Target, a type II toxin-antitoxin system HicB family antitoxin from a Poribacteria bacterium (possibly one domain of it): MVAMGYKDYIAHIFYSEEDGCFVGDLVGIRDIVCFHADSLEEIRTVFEETVNDYVLMCEELGRPAQKPVLENQAVAAG

Starting antibody Fv: VH: QVQLVQSGAEVKKPGSSVKVSCKASGGSRGISALSWVRQAPGQGLEWMGGIVPFPGNVNYAQKFQGRVTITADESTSTAYMELSSLRSEDTAVYYCARITFLDEEILLHVWGQGTTVTVSS VL: QSVLTQPPSVSEAPRQRVTISCSGSSSNIGTLRINWYQQLPGKAPKLLIYYDDHRVSGVSDRFSGSKSGTSASLAISGLQSEDEADYYCAAADISEFTVVFGGGTQLTVL

Structure prediction before any mutation:
Amino acid sequence: MVAMGYKDYIAHIFYSEEDGCFVGDLVGIRDIVCFHADSLEEIRTVFEETVNDYVLMCEELGRPAQKPVLENQAVAAG
Amino acid sequence: QVQLVQSGAEVKKPGSSVKVSCKASGGSRGISALSWVRQAPGQGLEWMGGIVPFPGNVNYAQKFQGRVTITADESTSTAYMELSSLRSEDTAVYYCARITFLDEEILLHVWGQGTTVTVSS
Amino acid sequence: QSVLTQPPSVSEAPRQRVTISCSGSSSNIGTLRINWYQQLPGKAPKLLIYYDDHRVSGVSDRFSGSKSGTSASLAISGLQSEDEADYYCAAADISEFTVVFGGGTQLTVL
Repeated sequence: MVAMGYKDYIAHIFYSEEDGCFVGDLVGIRDIVCFHADSLEEIRTVFEETVNDYVLMCEELGRPAQKPVLENQAVAAG
Repeated sequence: QVQLVQSGAEVKKPGSSVKVSCKASGGSRGISALSWVRQAPGQGLEWMGGIVPFPGNVNYAQKFQGRVTITADESTSTAYMELSSLRSEDTAVYYCARITFLDEEILLHVWGQGTTVTVSS
Repeated sequence: QSVLTQPPSVSEAPRQRVTISCSGSSSNIGTLRINWYQQLPGKAPKLLIYYDDHRVSGVSDRFSGSKSGTSASLAISGLQSEDEADYYCAAADISEFTVVFGGGTQLTVL
């Protein structure tokens, strides 16, 4: 399992032998945002496009995009 | 931004099946979760079912169980809805709509243009 | 049969206010969020309001949603001719992966 970051979002990525592809999802948010790619060369691009699409969709819905729950954010709130 | 483009209008005979496609266009790979919703002439919206393509969870409205099959082909970013044993009352516009899972909610924000299916002898 | 009941039609004069009701039960409206969809003639439905009262970006503040008990309402103030459309309430249950639409309400601006 590999983690990647983009615009404050973190994705966990793993290879699914069942599906024959790489699978990722954004972590630390309540919204469900997933993506996949056939190769490691593609996965970074797909991840970034997925984050951009998620943020845009939240703007279109008129709500803030959720940000991941970070250790510092949890401590600051407490 | 993802847009949903559906296959063209179909004319079918009673007893046959129809398979409507819904392709995500505008760039990135994969299909998000999708719903299928139909609307008979002069009638309201009916949710038929939905699919989460990965890991492939599907659910159908009880009215359509046994006659509807919803599938997805991730390699082509295309989802399909197949309705079998067609009857004249299945004449309707069939829409696909992207499911967005926000804060424990199912929202249908992005819709395809609709596919008219006419069932007549 | 929809478990969410809407009046089949409502009408009101321009610049006035209309309310479209959506009646249900404790098992749907009482526990689930209500969304509202607008469908202009010949067009696909469009999400208007979600989470009972949140407007989609670009939707006029003339549109407002509310919910109380087992009933939800869509209110439209300052009615304009372009508001003539069909309006649907909807409830979704993510845990059961189901969506139910109300029967729809045809709005006429006279």

Numbering is sequential along each chain. Binder residues are marked VH or VL, and unmarked residues belong to the target. Every structure here is a prediction, and every effect on binding is read from a computed interface score rather than measured.

The site includes an acidic helix carrying Glu49, Asp53 and Glu60 alongside the hydrophobic Met57 and Leu61. CDR-H3 contacts this helix and the loop from Arg30 to Ile32, with VH Arg98 forming a salt bridge to Asp53. CDR-H1 meets Glu49, CDR-H2 reaches Asp19 and Val23, and VL covers the end of the helix. Each variant is compared with the parent, the best design so far.

We begin with VH Leu102Ile, in CDR-H3, where the leucine rests against Asp31, Met57 and Arg63. By the score, the variant is level with the parent, which stays. Isoleucine keeps those neighbours and adds Leu61, but the salt bridges to Arg30 and a hydrogen bond to the Glu59 backbone disappear. Gains and losses may offset each other.

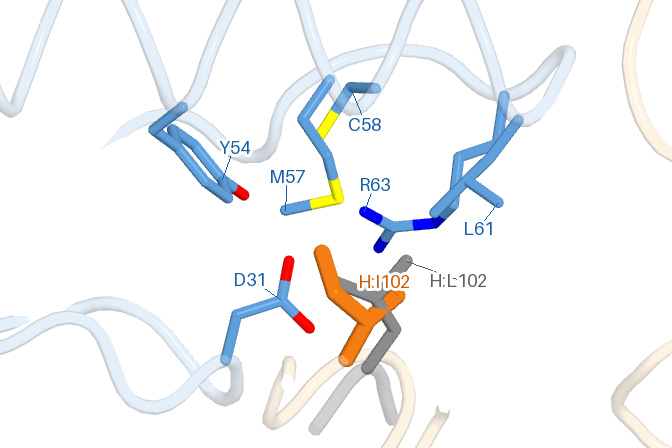
VH Leu102Ile, with the old side chain gray, the new one orange, and target Asp31, Tyr54, Met57, Cys58, Leu61 and Arg63 blue. In every panel, a dashed line is a polar contact in that particular model; only those that persist from model to model count as bonds in the text.

In CDR-H2, VH Phe54Val is paired with VH Asn57Thr. The phenylalanine lies against Asp19 and Val23, while the asparagine has no stable contact. This variant is superior by the score and becomes the parent. Valine touches Asp19 and His36, and threonine stays off the target. Elsewhere the VH Arg29 backbone gains a hydrogen bond to Glu49, while VH Glu74 leaves His36 and VH Glu104 leaves Arg30. A smaller hydrophobic side chain may fit this patch better, though neither substitution is tested alone.

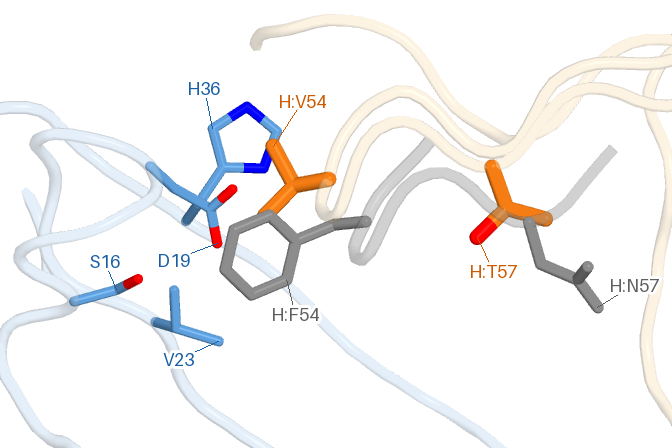
VH Phe54Val and VH Asn57Thr, with target Ser16, Asp19, Val23 and His36.

Next come VH Leu102Val and VH Asp103Glu. In this parent the leucine touches Asp31, Leu61 and Arg63, and the aspartate pairs with Arg30 while lying near the like-charged Asp31. The score is essentially unchanged, so neither is kept. Valine contacts Asp31 and Met57, and the longer glutamate pairs with Arg63 instead, which suggests an even exchange of salt bridges.

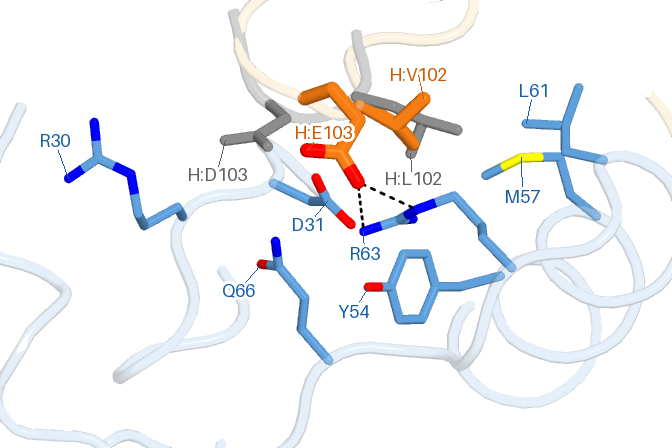
VH Leu102Val and VH Asp103Glu among target Arg30, Asp31, Met57, Leu61 and Arg63.

VH Thr57Ile and VH Val58Ile alter two CDR-H2 residues that make no lasting contact. The result is a near tie, and the parent stands. Neither isoleucine engages the target, so the added hydrophobic surface presumably has nothing to bury itself against.

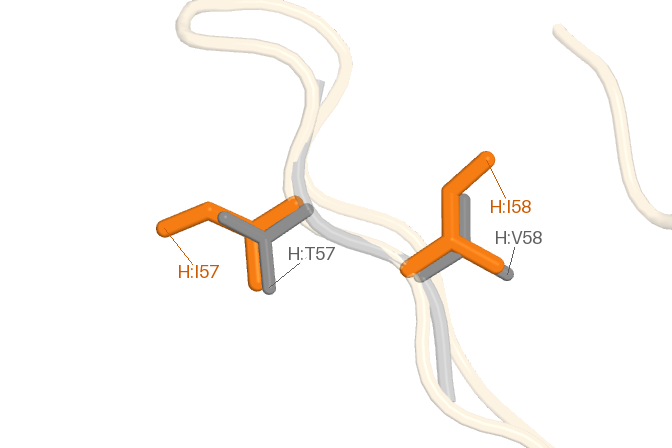
VH Thr57Ile and VH Val58Ile, with no target residue near enough to draw.

VH Thr100Val and VL Ser57Asp change a residue lying on Met57 and a CDR-L2 residue that touches Glu60 and bonds to it backbone to backbone. The score hardly moves, and the parent is retained. Both new residues keep these contacts, probably because valine matches threonine in shape and a backbone hydrogen bond needs no particular side chain.

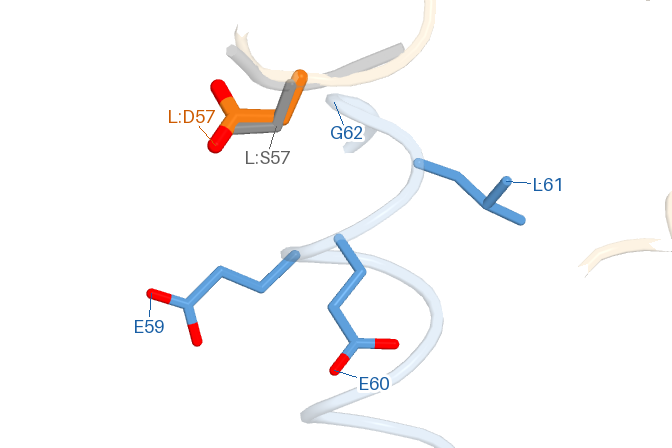
VL Ser57Asp beside target Glu59, Glu60, Leu61 and Gly62.

Four CDR-H3 substitutions arrive together: VH Phe101His, VH Leu102Met, VH Asp103Tyr and VH Leu107Phe. The phenylalanine holds Ile32 through packing and a bond between backbones. The other three, respectively, sit among Asp31, Leu61 and Arg63, pair with Arg30, and graze Leu61. The variant is far inferior by the score and is dropped. Histidine still touches Ile32 but loses the backbone bond, and tyrosine offers Arg30 a hydrogen bond in place of a salt bridge. The methionine and the new phenylalanine both add packing, which apparently cannot repay the polar losses.

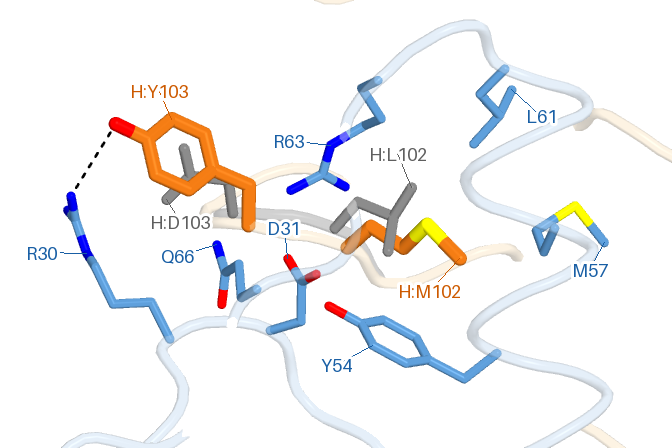
VH Leu102Met and VH Asp103Tyr among target Arg30, Asp31, Tyr54, Met57, Leu61 and Arg63.

VH Ser28Pro replaces a CDR-H1 serine that leans on Glu49. Proline proves superior by the score and is carried forward. Its ring lies across Glu49, Thr50 and Asp53, spanning a turn of the helix. Here the credit belongs to one substitution, and the likely reasons are broader packing and a stiffer loop.

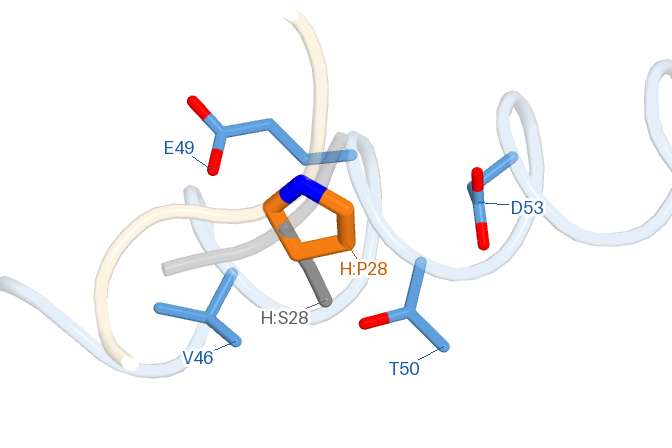
VH Ser28Pro against target Val46, Glu49, Thr50 and Asp53.

VH Pro28Ile changes that same residue, and VH Leu107Gly accompanies it at a leucine now resting on Leu61. By the score the pair is far inferior, and it is discarded. The complex cannot be placed reliably, so there are no new contacts to interpret. Removing a proline and introducing a glycine could loosen both loops.

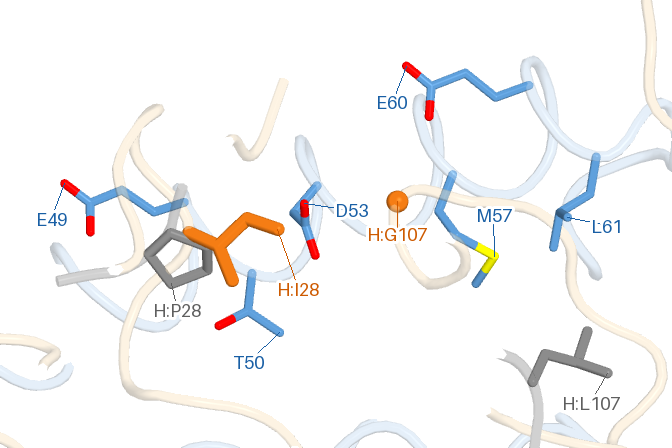
VH Pro28Ile and VH Leu107Gly laid onto the parent's pose, with target Glu49, Thr50, Asp53, Met57, Glu60 and Leu61.

Now consider VH Leu102Val, VH Asp103Thr, VH His109Ser and VL Ser57Glu. The leucine contacts Asp31, Met57 and Arg63, and the aspartate pairs with Arg30. The histidine bonds to Glu60 and touches Leu61, while the serine bonds to the backbone of Glu59, Glu60 and Gly62. This combination is inferior by the score and is not kept. The new valine and serine only brush the target, threonine cannot form a salt bridge, and glutamate retains only Glu60. VL Val56 also leaves Leu61. Several modest losses probably add up.

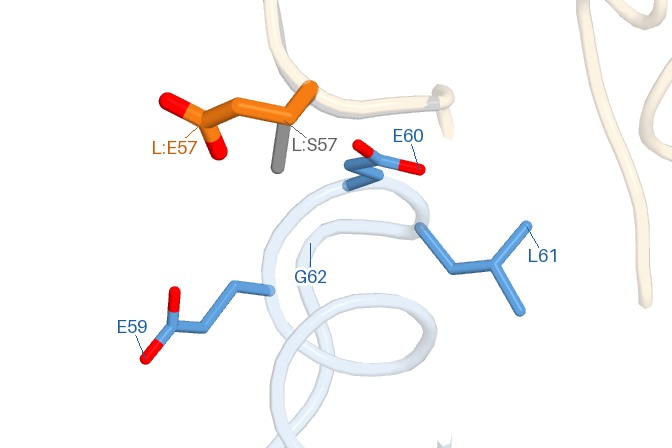
VL Ser57Glu beside target Glu59, Glu60, Leu61 and Gly62.

VH Pro28Gly, VH Arg29Ile, VH Val54Ile and VH Leu102Gln involve all three VH CDRs. The proline lies on the helix, the arginine backbone bonds to Glu49, the valine touches Asp19, Cys21 and His36, and the leucine meets Asp31, Met57 and Arg63. The parent stays, since the variant is far inferior by the score. No dependable binding arrangement emerges. A flexible glycine and a polar glutamine at packing positions are plausible causes, but the four effects cannot be separated.

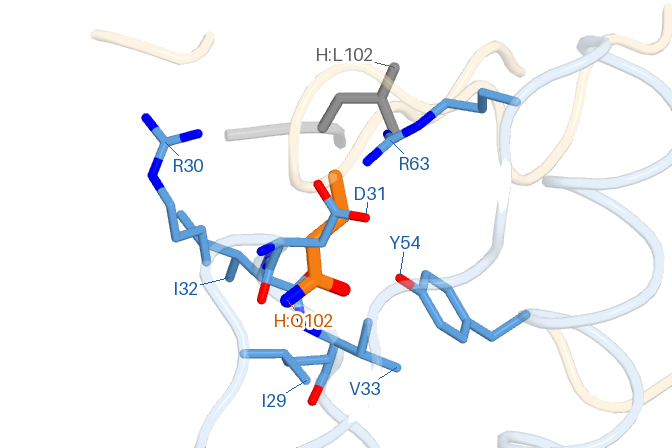
VH Leu102Gln laid onto the parent's pose, near target Arg30, Asp31, Ile32, Tyr54 and Arg63.

VH Pro28Arg and VL Val56Arg replace the proline over Glu49, Thr50 and Asp53 and a valine on Leu61. The score ranks this variant inferior, so it is set aside. VH Arg28 loses Asp53, VL Arg56 merely skims Glu60 and Leu61, and VH Gln1 no longer bonds to Glu60. Although the helix is acidic, neither arginine forms a salt bridge, so packing seems to be surrendered for little return.

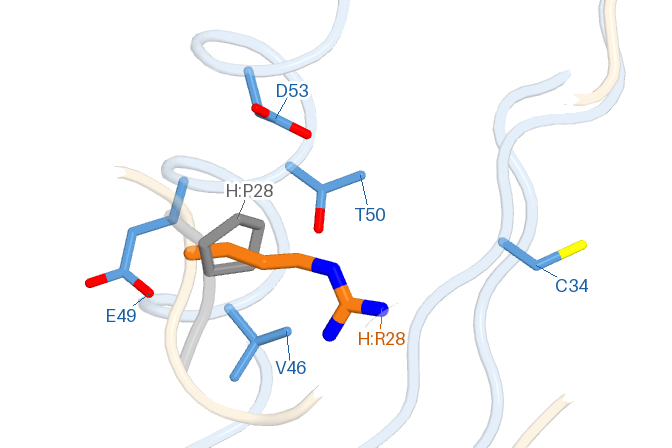
VH Pro28Arg with target Cys34, Val46, Glu49, Thr50 and Asp53.

VH Gly27Asp acts alone, at a CDR-H1 glycine that just reaches Glu49. It is inferior by the score, and glycine stays. The aspartate finds no stable partner, while VH Arg29 picks up Cys34, Phe35 and Thr50. The loop may be shifting because the acidic helix repels the new charge, or because it needs glycine's backbone freedom.

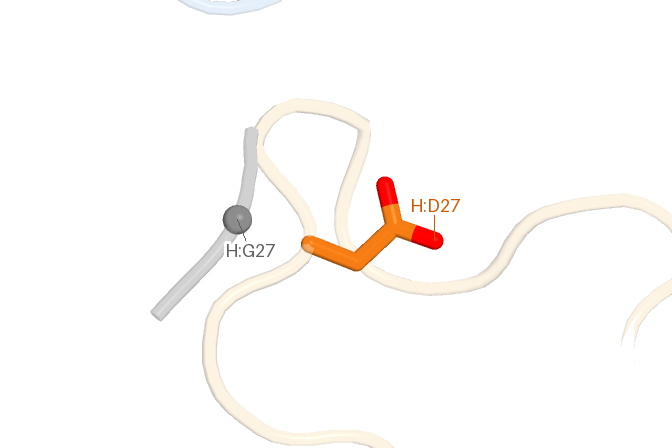
VH Gly27Asp, with no target residue close enough to show.

Another variant combines VH Thr100Asp, VH His109Tyr, VL Arg33Lys and VL Ser95Asp. The threonine touches Met57, the histidine bonds to Glu60 and contacts Leu61, and neither VL residue has a steady partner. Superior by the score, it becomes the parent with all four substitutions. Tyrosine keeps the hydrogen bond and lies against both Glu60 and Leu61, VH Asp100 stays on Met57, and the two VL residues remain uninvolved. VH Phe101 regains its backbone bond to Ile32, and VH Asp103 adds a salt bridge to Arg63. The larger ring and a better seated CDR-H3 may explain the gain, but no substitution is isolated.

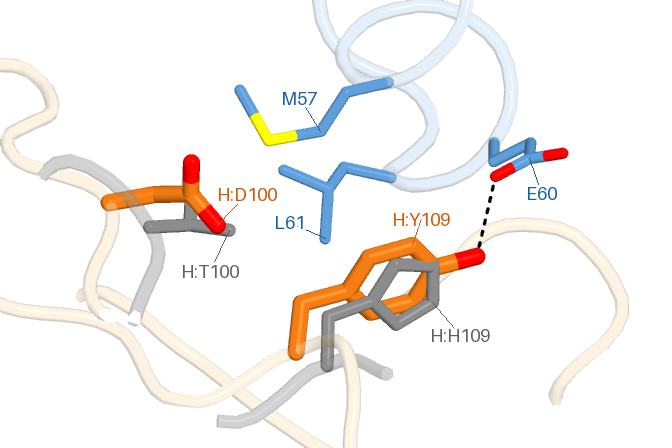
VH His109Tyr and VH Thr100Asp with target Met57, Glu60 and Leu61.

Take VH Pro28Ala, VH Pro55Arg, VH Tyr109His and VL Ile29Phe. The first proline covers Glu49, Thr50 and Asp53, the second grazes Asp19, the tyrosine holds Glu60 and Leu61, and the isoleucine is off the interface. The outcome is inferior by the score, leaving the parent in place. Alanine bonds to Asp53 through its backbone but packs only against Glu49, histidine loses the packing on Glu60, and phenylalanine finds no partner. The arginine pairs with Asp25, while VH Val54 moves from Asp19 and Cys21 to Cys34 and Phe35. The lost and displaced packing apparently outweighs the new salt bridge.

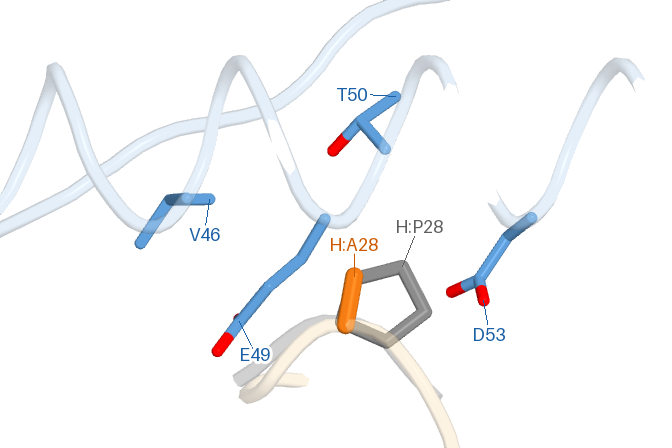
VH Pro28Ala against target Val46, Glu49, Thr50 and Asp53.

VH Gly27His and VH Asp100Ile replace the glycine near Glu49 and the aspartate on Met57. This pair is inferior by the score and is not adopted. Histidine touches and hydrogen bonds to Glu49, and isoleucine keeps Met57, but VH Leu102 loses Met57 and VH Asp103 loses its bond to Gln66. A disturbed CDR-H3 may be responsible, although VL Ser57 gains hydrogen bonds and the contacts give no clear answer.

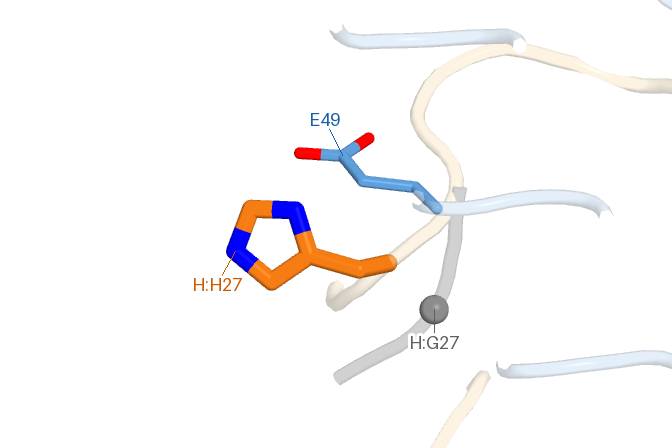
VH Gly27His beside target Glu49.

VH Pro55Arg and VH Asp100Gly change the proline at the edge of Asp19 and the aspartate on Met57. By the score this variant is far inferior, and the parent holds. Arginine has no stable contact, glycine scarcely reaches Met57, and VH Tyr109 loses its bond to Glu60. VH Val54 again moves to Cys34 and Phe35, which points to the arginine as the cause of that shift. The glycine may also slacken CDR-H3.

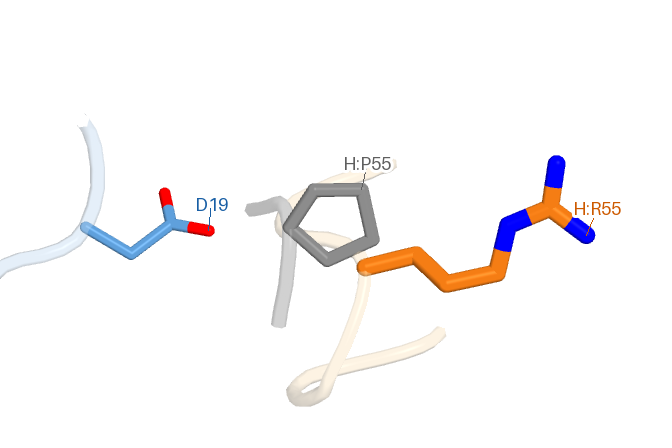
VH Pro55Arg beside target Asp19.

The best design overall carries VH Ser28Pro, VH Phe54Val, VH Asn57Thr, VH Thr100Asp, VH His109Tyr, VL Arg33Lys and VL Ser95Asp. It is far superior to the start by the score, and its interface is predicted with confidence.

Final design: VH: QVQLVQSGAEVKKPGSSVKVSCKASGGPRGISALSWVRQAPGQGLEWMGGIVPVPGTVNYAQKFQGRVTITADESTSTAYMELSSLRSEDTAVYYCARIDFLDEEILLYVWGQGTTVTVSS VL: QSVLTQPPSVSEAPRQRVTISCSGSSSNIGTLKINWYQQLPGKAPKLLIYYDDHRVSGVSDRFSGSKSGTSASLAISGLQSEDEADYYCAAADIDEFTVVFGGGTQLTVL

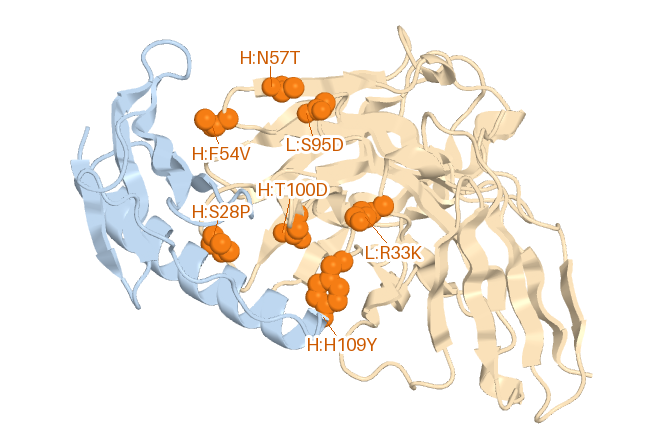
The whole final complex, with the target pale blue, the binder pale orange, and side chains that differ from the start as orange spheres.

Against this target, the predictions favor close packing along the helix, supported by well placed polar contacts. That means proline at VH 28 over Glu49, Thr50 and Asp53, glycine at VH 27, and a small side chain at VH 100 that still reaches Met57. At the end of the helix they favor a hydrogen-bonding ring at VH 109, tyrosine in the best design, with VL Val56 on Leu61 and the VL 57 backbone bonded to Glu60. VH Arg98 on Asp53 and VL Tyr50 on Leu61 also belong to this interface, though neither is varied.

At the target loop, the favored arrangement has VH Phe101 against Ile32, an aliphatic residue at VH 102, and an acid at VH 103 for Arg30 or Arg63. A compact valine at VH 54 appears to suit Asp19, Cys21 and His36. The predictions disfavor glycine at packing positions, an acid at VH 27, arginine at VH 28, VH 55 or VL 56, and bulk gained at the expense of CDR-H3's polar bonds. Apart from the acid at VH 27, these cautions rest on combined substitutions and are correspondingly less certain.